# Minibinder substitutions against 7,8-dihydroneopterin aldolase

The target is 7,8-dihydroneopterin aldolase from an Actinomycetes bacterium: MSDQIIINSFRVMASVGVLDEERTRLQPLVIDATVDVDGEKSGASDNLEDTLNYAALVEAIDAIVQERHHDLLEALADEIARASLNLDARVSRAEVVVTKVRPPIGFDVDSVAVRRSLSR

The starting design is a helical minibinder of 69 residues: MSAAEEAASKEYRRVQREIFKNTVGPDPNAYTDEEALAILDEKLRDYPGVNREAAREDWLDMHELFRDR

The two are predicted to dock like this:
């Protein structure tokens, strides 16, 4: 039995994409992350050391986004998912959705997204 | 991307993020798009190497992303 810690709609401006203009610009992304934490006891114990530090998770995601350009959303999502698993030994699974809210395609589409899920 | 292109892109991102964080970012709903762009135009005077037209377009996207939250 595990609990989930959920980061909903973390909004960032990021350098992503394979087009030349994308390499010199910023694009709005929305990042959702769900982290399964095994043996979660903090609800019952009310002890800080028994919980996942979700602020550290958001900070790790932001650092990954800001550090470099990513050609593929899949690569960004994978890097975030791996960092989420490494954040705490109790993390057994991470699911990351990276959404391009203004996709540069020639069709009337609200958004495109990549979902990446990793487990121990 | 070449190392020079990557460094220029990183500086572009850093400058825009720093300006936004210190101006519009704390309360995006306090500004219209025109007010947000005016702030950017003023701050970019310190960064003549930044492509002003590209930065203005990205700022409109950024303002839209963070307002009405």
């Amino acid at each position: 039995m595990s609990d989930q810690i959920i980061i909903n709609s973390f909004r960032v401006m990021a350098s992503v994409g394979v087009l030349d203009e994308e390499r010199t610009r910023l694009q709005p992304l929305v990042i959702d992350a769900t982290v399964d934490v095994d043996g979660e006891k903090s609800g019952a114990s009310d002890n800080l050391e028994d919980t996942l530090n979700y602020a550290a998770l958001v900070e790790a995601i932001d650092a990954i986004v800001q550090e470099r350009h990513h050609d593929l959303l899949e690569a960004l999502a994978d890097e975030i998912a791996r960092a989420s698993l490494n954040l705490d030994a109790r993390v057994s699974r991470a699911e990351v959705v990276v959404t391009k809210v203004r996709p540069p395609i020639g069709f009337d589409v609200d958004s495109v997204a990549v979902r990446r899920s990793l487990s121990r | 991307m070449s190392a020079a292109e990557e460094a220029a892109s990183k500086e572009y991102r850093r400058v825009q993020r720093e300006i936004f964080k210190n101006t519009v970012g704390p309360d995006p709903n306090a500004y219209t798009d025109e007010e947000a762009l005016a702030i950017l135009d003023e701050k970019l005077r310190d960064y003549p190497g930044v492509n002003r037209e590209a930065a203005r377009e990205d700022w409109l996207d950024m303002h839209e992303l963070f307002r009405d939250r």

The site combines a strand surface (target R11, V12, M13 and P28), neighboring R25, L26 and R102, and a polar stretch between target D62 and H69. Binder helix 1 reaches target L26 and the polar stretch, while helix 3 lies across the strand surface and the arginines around it.

All structures and outcomes here are computed, and none has been checked by experiment. Each mutant is compared with its parent, the best design up to that point.

## 1. R13→Q

R13→Q, in binder helix 1, is predicted to impair binding severely. The arginine rests against target S15 and L26; glutamine keeps the L26 contact and hydrogen-bonds to S15. Nearby, binder Y12 leaves target L26, and binder R17 trades its salt bridge with target D62 for a hydrogen bond to the target M13 backbone. The cost may lie in this wider rearrangement, and the parent keeps R13.

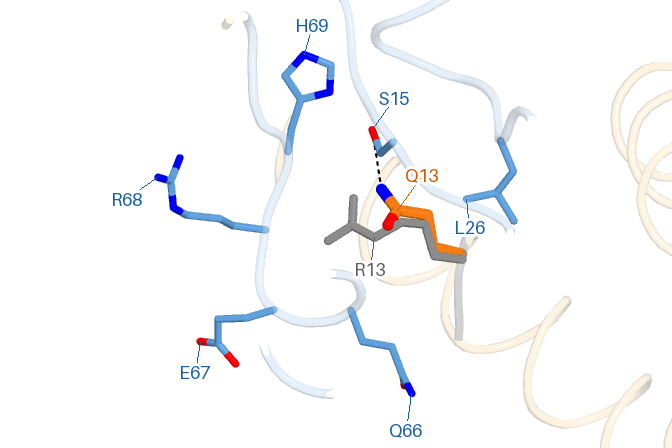
Binder R13→Q with target S15, L26 and Q66 to H69, showing the old side chain in gray, the new one in orange and target residues in blue. Here and below, any dashes link polar atoms that lie close in one sampled model; only those that persist from model to model count as bonds in the text.

## 2. R69→D

With R69→D at the binder's C-terminus, computed binding goes down. The arginine lies against target R11 despite their shared positive charge, so an acid might seem a natural fit. Aspartate, however, makes no lasting target contact. The long side chain's packing may be worth more than the repulsion costs, and R69 stays.

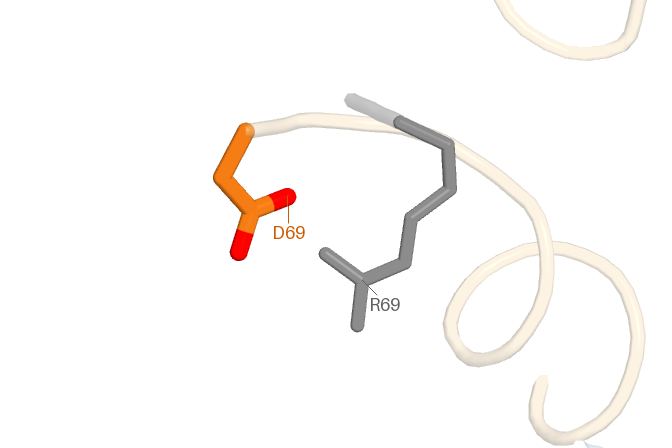
Binder R69→D, with the old binder overlaid on the new pose and no target residue near enough to draw.

## 3. R45→E

Predicted affinity rises with R45→E in binder helix 2. Neither residue has a steady contact with the target, so the contacts do not explain the result. A more negative binder might suit this arginine-rich site at long range, but that is conjecture. E45 is carried forward.

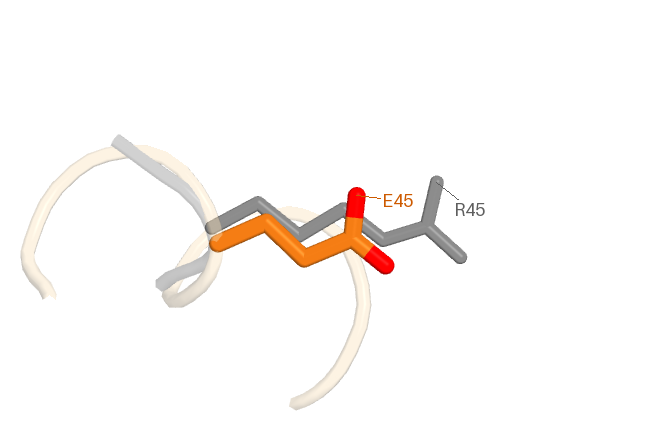
Binder R45→E, with no target residue near enough to draw.

## 4. E57→A

E57→A, in binder helix 3, is predicted to destabilize the complex. Glutamate lies along target R25 and forms a salt bridge with it, whereas alanine only grazes it. Binder D61 picks up a salt bridge to that arginine, but binder Y12 and A54 lose their packing against it. Leaving target R25 less covered is a plausible cause, and the substitution is dropped.

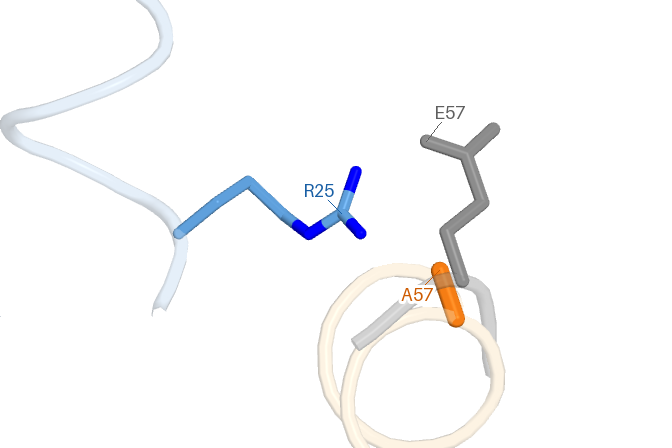
Binder E57→A beside target R25.

## 5. Q16→F

Q16→F, in binder helix 1, is predicted to improve binding. Glutamine hardly reaches target L26, while phenylalanine settles against both L26 and M13. A broad nonpolar ring suits these hydrophobic side chains, and burying them probably supplies the gain. Binder R13 also shifts from target S15 toward the backbone of target E67, and binder E6 loses its contacts with target R68 and H69. This mutant becomes the parent.

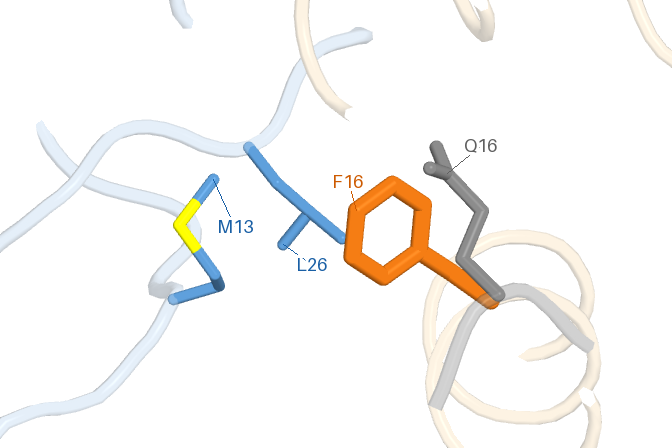
Binder Q16→F beside target M13 and L26.

## 6. R13→Y, R17→S and D61→F

When binder R13→Y, R17→S and D61→F are combined, predicted affinity falls sharply. In the parent, R13 hydrogen-bonds to the backbone of target Q66 and E67, R17 pairs with target D62, and D61 pairs with target R102. The mutant cannot be placed on the target with confidence, so its contacts are unknown. Removing polar anchors from both helices may be too much, though no one substitution can be blamed. None is kept.

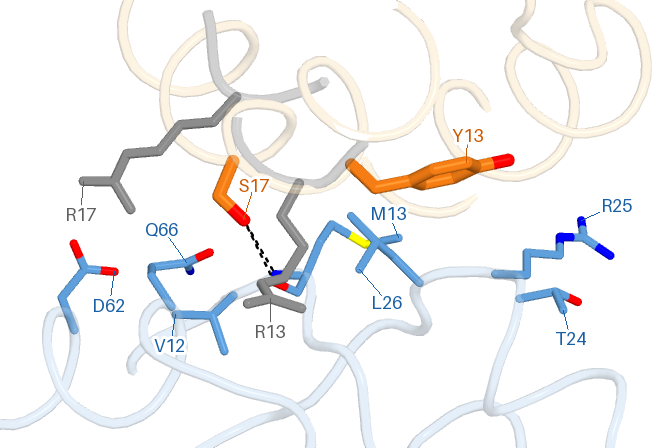
Binder R13→Y and R17→S with target V12, M13, T24, R25, L26, D62 and Q66.

## 7. L65→R

Computed binding goes down steeply with L65→R in binder helix 3. Leucine sits against target R11 and P28 and makes a backbone hydrogen bond with R11. Arginine keeps the P28 contact but loses those with R11 and brings its positive charge close to target R102. Repulsion and a poorer fit on the strand surface probably both contribute. Binder F66 gains contact with target V12 and M13, yet the parent remains ahead.

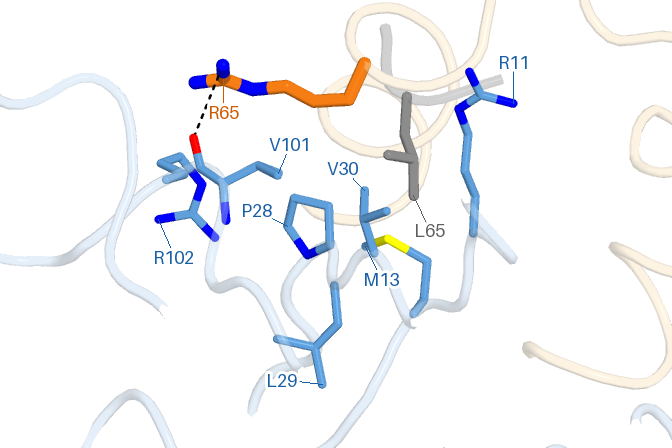
Binder L65→R with target R11, M13, P28, L29, V30, V101 and R102.

## 8. E64→R

E64→R, also in binder helix 3, is predicted to impair binding. The glutamate's salt bridge with target R102 disappears, and arginine finds no stable partner. The substitution both removes an attraction and adds positive charge near a basic patch, and this mutant alone cannot separate those effects. It is not carried forward.

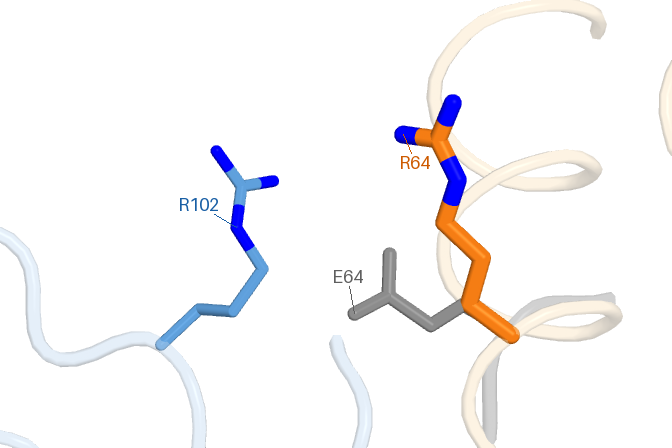
Binder E64→R near target R102.

## 9. F66→L

Predicted affinity is essentially unchanged by F66→L in binder helix 3. Leucine lies against target R11 as phenylalanine does, suggesting that this contact needs no aromatic ring. Elsewhere, binder K10 and R13 lose polar contacts around target E67, while binder S9 gains a hydrogen bond to the target R23 backbone and binder L65 reaches target V12. With no net advantage, F66 stays.

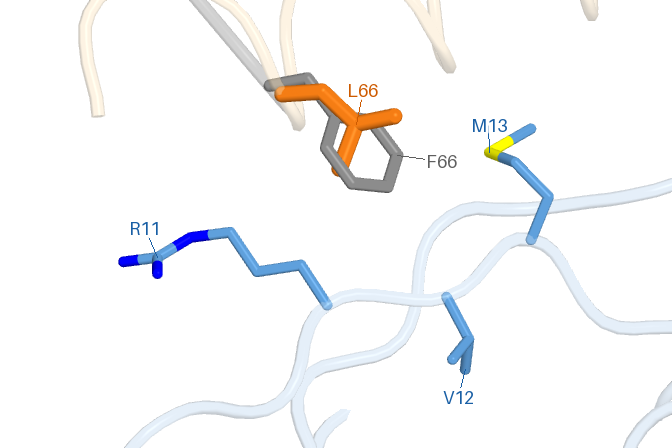
Binder F66→L with target R11, V12 and M13.

## 10. E57→V

E57→V, in binder helix 3, leaves computed binding about level. The salt bridge with target R25 gives way to nonpolar contact with the same residue. Set beside the alanine mutant, this suggests that position 57 needs enough side chain to engage the arginine, either through charge or by packing along it. The parent retains E57.

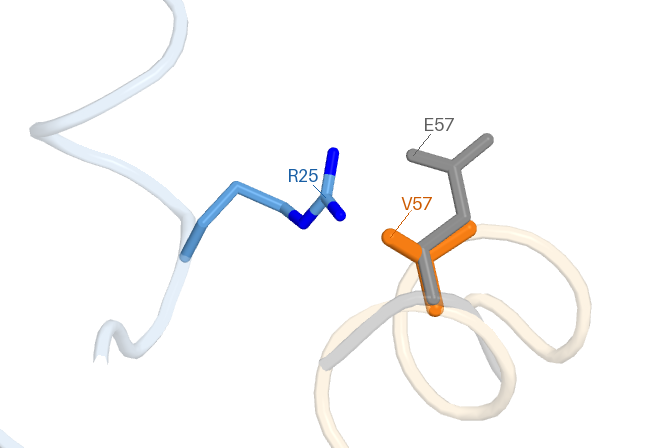
Binder E57→V beside target R25.

## 11. E64→L

Binder E64→L makes little difference to predicted affinity. Leucine gives up the salt bridge with target R102 and forms no steady contact in its place. The bridge therefore looks dispensable, and the earlier penalty for arginine more likely comes from its positive charge. E64 remains in the parent.

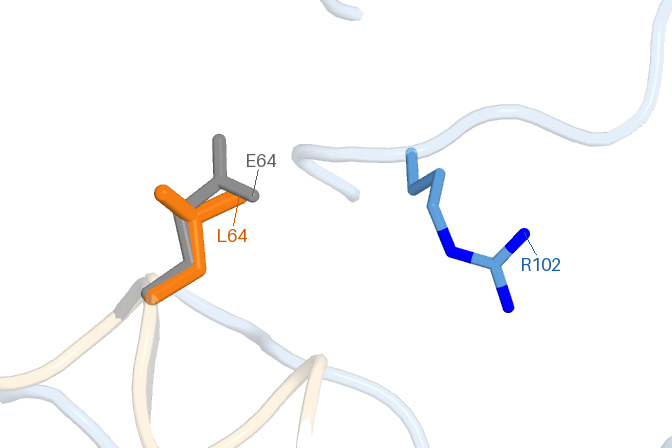
Binder E64→L near target R102.

## 12. S9→Q, L65→W and F66→M

Together, binder S9→Q, L65→W and F66→M are predicted to destabilize the complex greatly. Position 9, in helix 1, only skims the target before and after. Tryptophan keeps leucine's contacts and extends to target M13, V30 and V101, but methionine at 66 has only a faint contact with target R11. Binder M1, Y12 and D61 also lose their packing against target H69, R25 and P28, respectively. The bulky ring may unseat its neighbors, although its effect is not isolated. All three substitutions are discarded.

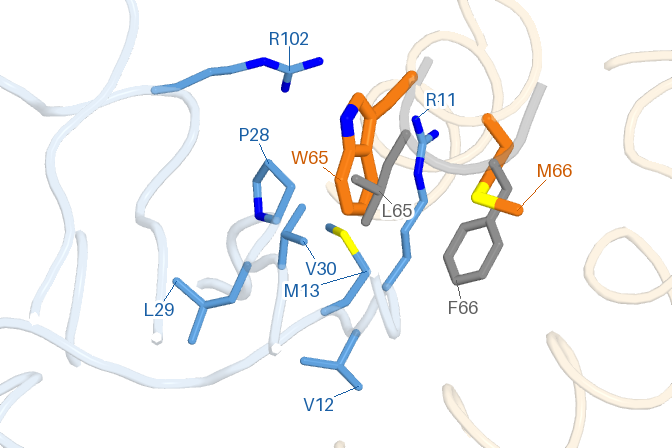
Binder L65→W and F66→M with target R11, V12, M13, P28, L29, V30 and R102.

## 13. R13→V

Predicted affinity falls with R13→V in binder helix 1. In this parent, arginine touches target L26 and R68 and hydrogen-bonds to the backbone of Q66 and E67. Valine retains only the L26 contact. Binder K10 also loses its salt bridge with target E67, and new hydrogen bonds from binder S9 and R17 apparently do not compensate. As with glutamine, a shorter, neutral side chain seems unable to support the surrounding contacts, so R13 stays.

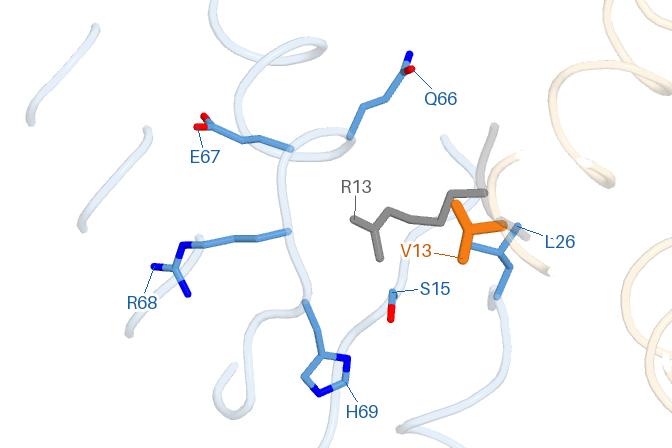
Binder R13→V with target S15, L26 and Q66 to H69.

## 14. D58→N

D58→N, in binder helix 3, sends computed binding far down. Asparagine is nearly the same shape as aspartate and preserves both the packing against target R25 and L26 and the hydrogen bond to the L26 backbone. It loses the salt bridge with R25, and binder Y12 and A54 also stop packing against that arginine. This points to the negative charge as important, perhaps for holding target R25 in place. D58 is retained.

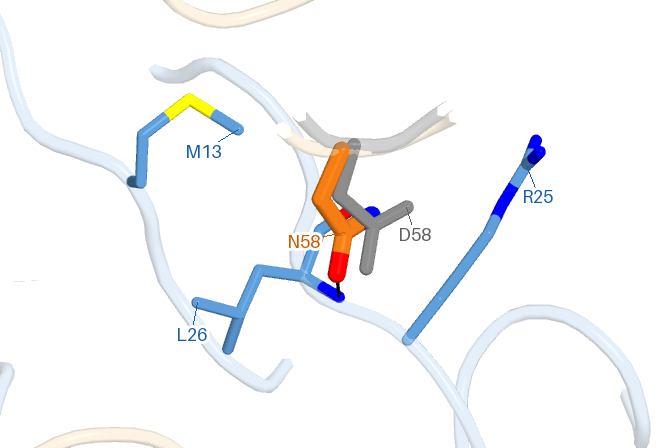
Binder D58→N with target M13, R25 and L26.

## 15. F16→I

F16→I, in binder helix 1, is predicted to impair binding. Isoleucine still meets target L26 but no longer reaches M13, and binder R13 loses its hydrogen bonds to the backbone of target Q66 and E67. Hydrophobicity alone seems insufficient here: of the side chains tried, only phenylalanine spans both nonpolar residues. The parent keeps F16.

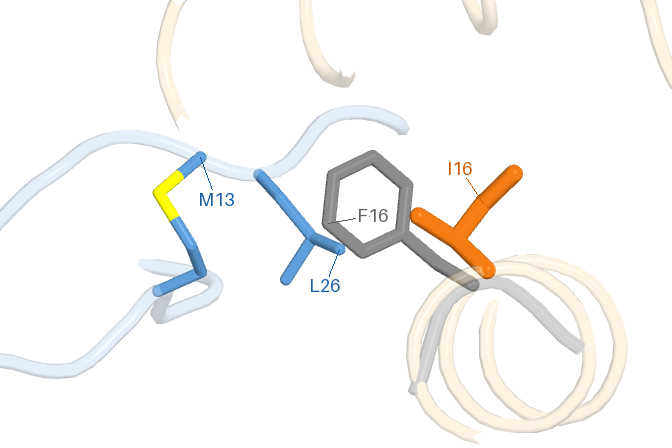
Binder F16→I beside target M13 and L26.

## 16. A54→Y, E57→L and M62→A

Computed binding goes up with A54→Y, E57→L and M62→A, all in binder helix 3. Tyrosine loses alanine's backbone hydrogen bond with target R25 but covers both T24 and R25. Leucine replaces a salt bridge with packing along R25, and binder D61 gains a salt bridge to that arginine. Alanine at 62 still touches target M13, and binder L65 now reaches target V12. Surrounding the arginine with nonpolar surface while acids meet its charge may explain the gain, but the credit belongs to the set. All three are kept.

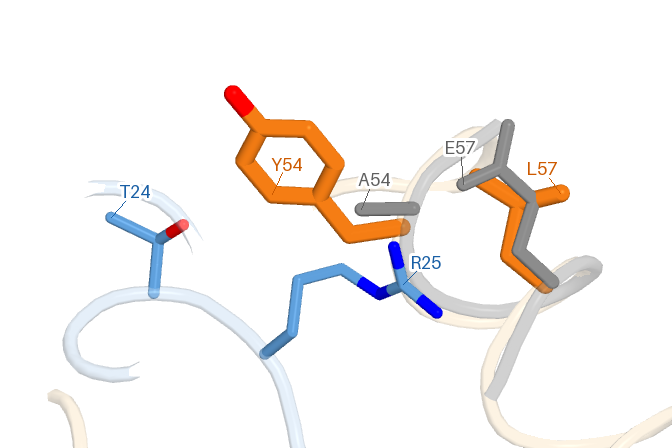
Binder A54→Y and E57→L beside target T24 and R25.

## The final design

The last mutant is the best overall, carrying Q16→F, R45→E, A54→Y, E57→L and M62→A. Its modelled interface is confident, and its predicted affinity is far above that of the starting design.

Final sequence: MSAAEEAASKEYRRVFREIFKNTVGPDPNAYTDEEALAILDEKLEDYPGVNREYARLDWLDAHELFRDR

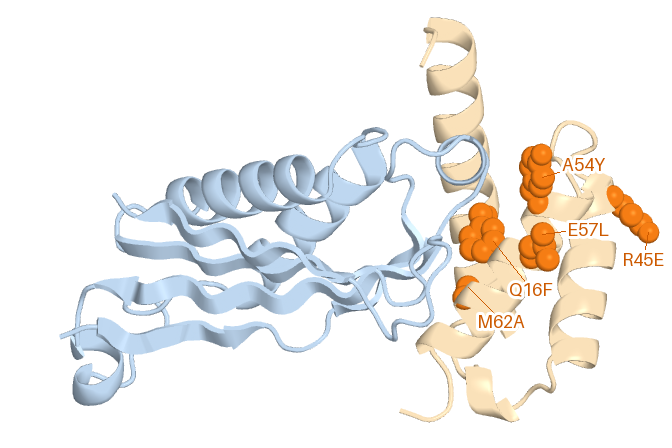
The whole final complex, with the target in pale blue, the binder in pale orange and side chains that differ from the start as orange spheres.

## What the predictions favor

The predictions favor a binder that grips target R25 and covers the hydrophobic patch beside it. Binder position 58 needs its negative charge, and position 57 needs more than alanine, either an acid or a larger nonpolar side chain. Y54, L57 and A62 are supported as a group. Position 16 prefers an aromatic ring that spans target M13 and L26.

Binder R13 does better than the shorter neutral residues tried, and leucine is the best-supported choice at 65, against target R11, V12 and P28. Binder R17 and D61 form salt bridges in the final model but are not tested individually. Positions 64 and 66 both tolerate leucine, and glutamate is favored over arginine at 45, away from the interface.

Avoid positive charge at binder 64 or 65, near target R102, and treat tryptophan at 65 with caution. Do not assume that every like-charge pair needs repair, since binder R69 beside target R11 is predicted to bind better than aspartate.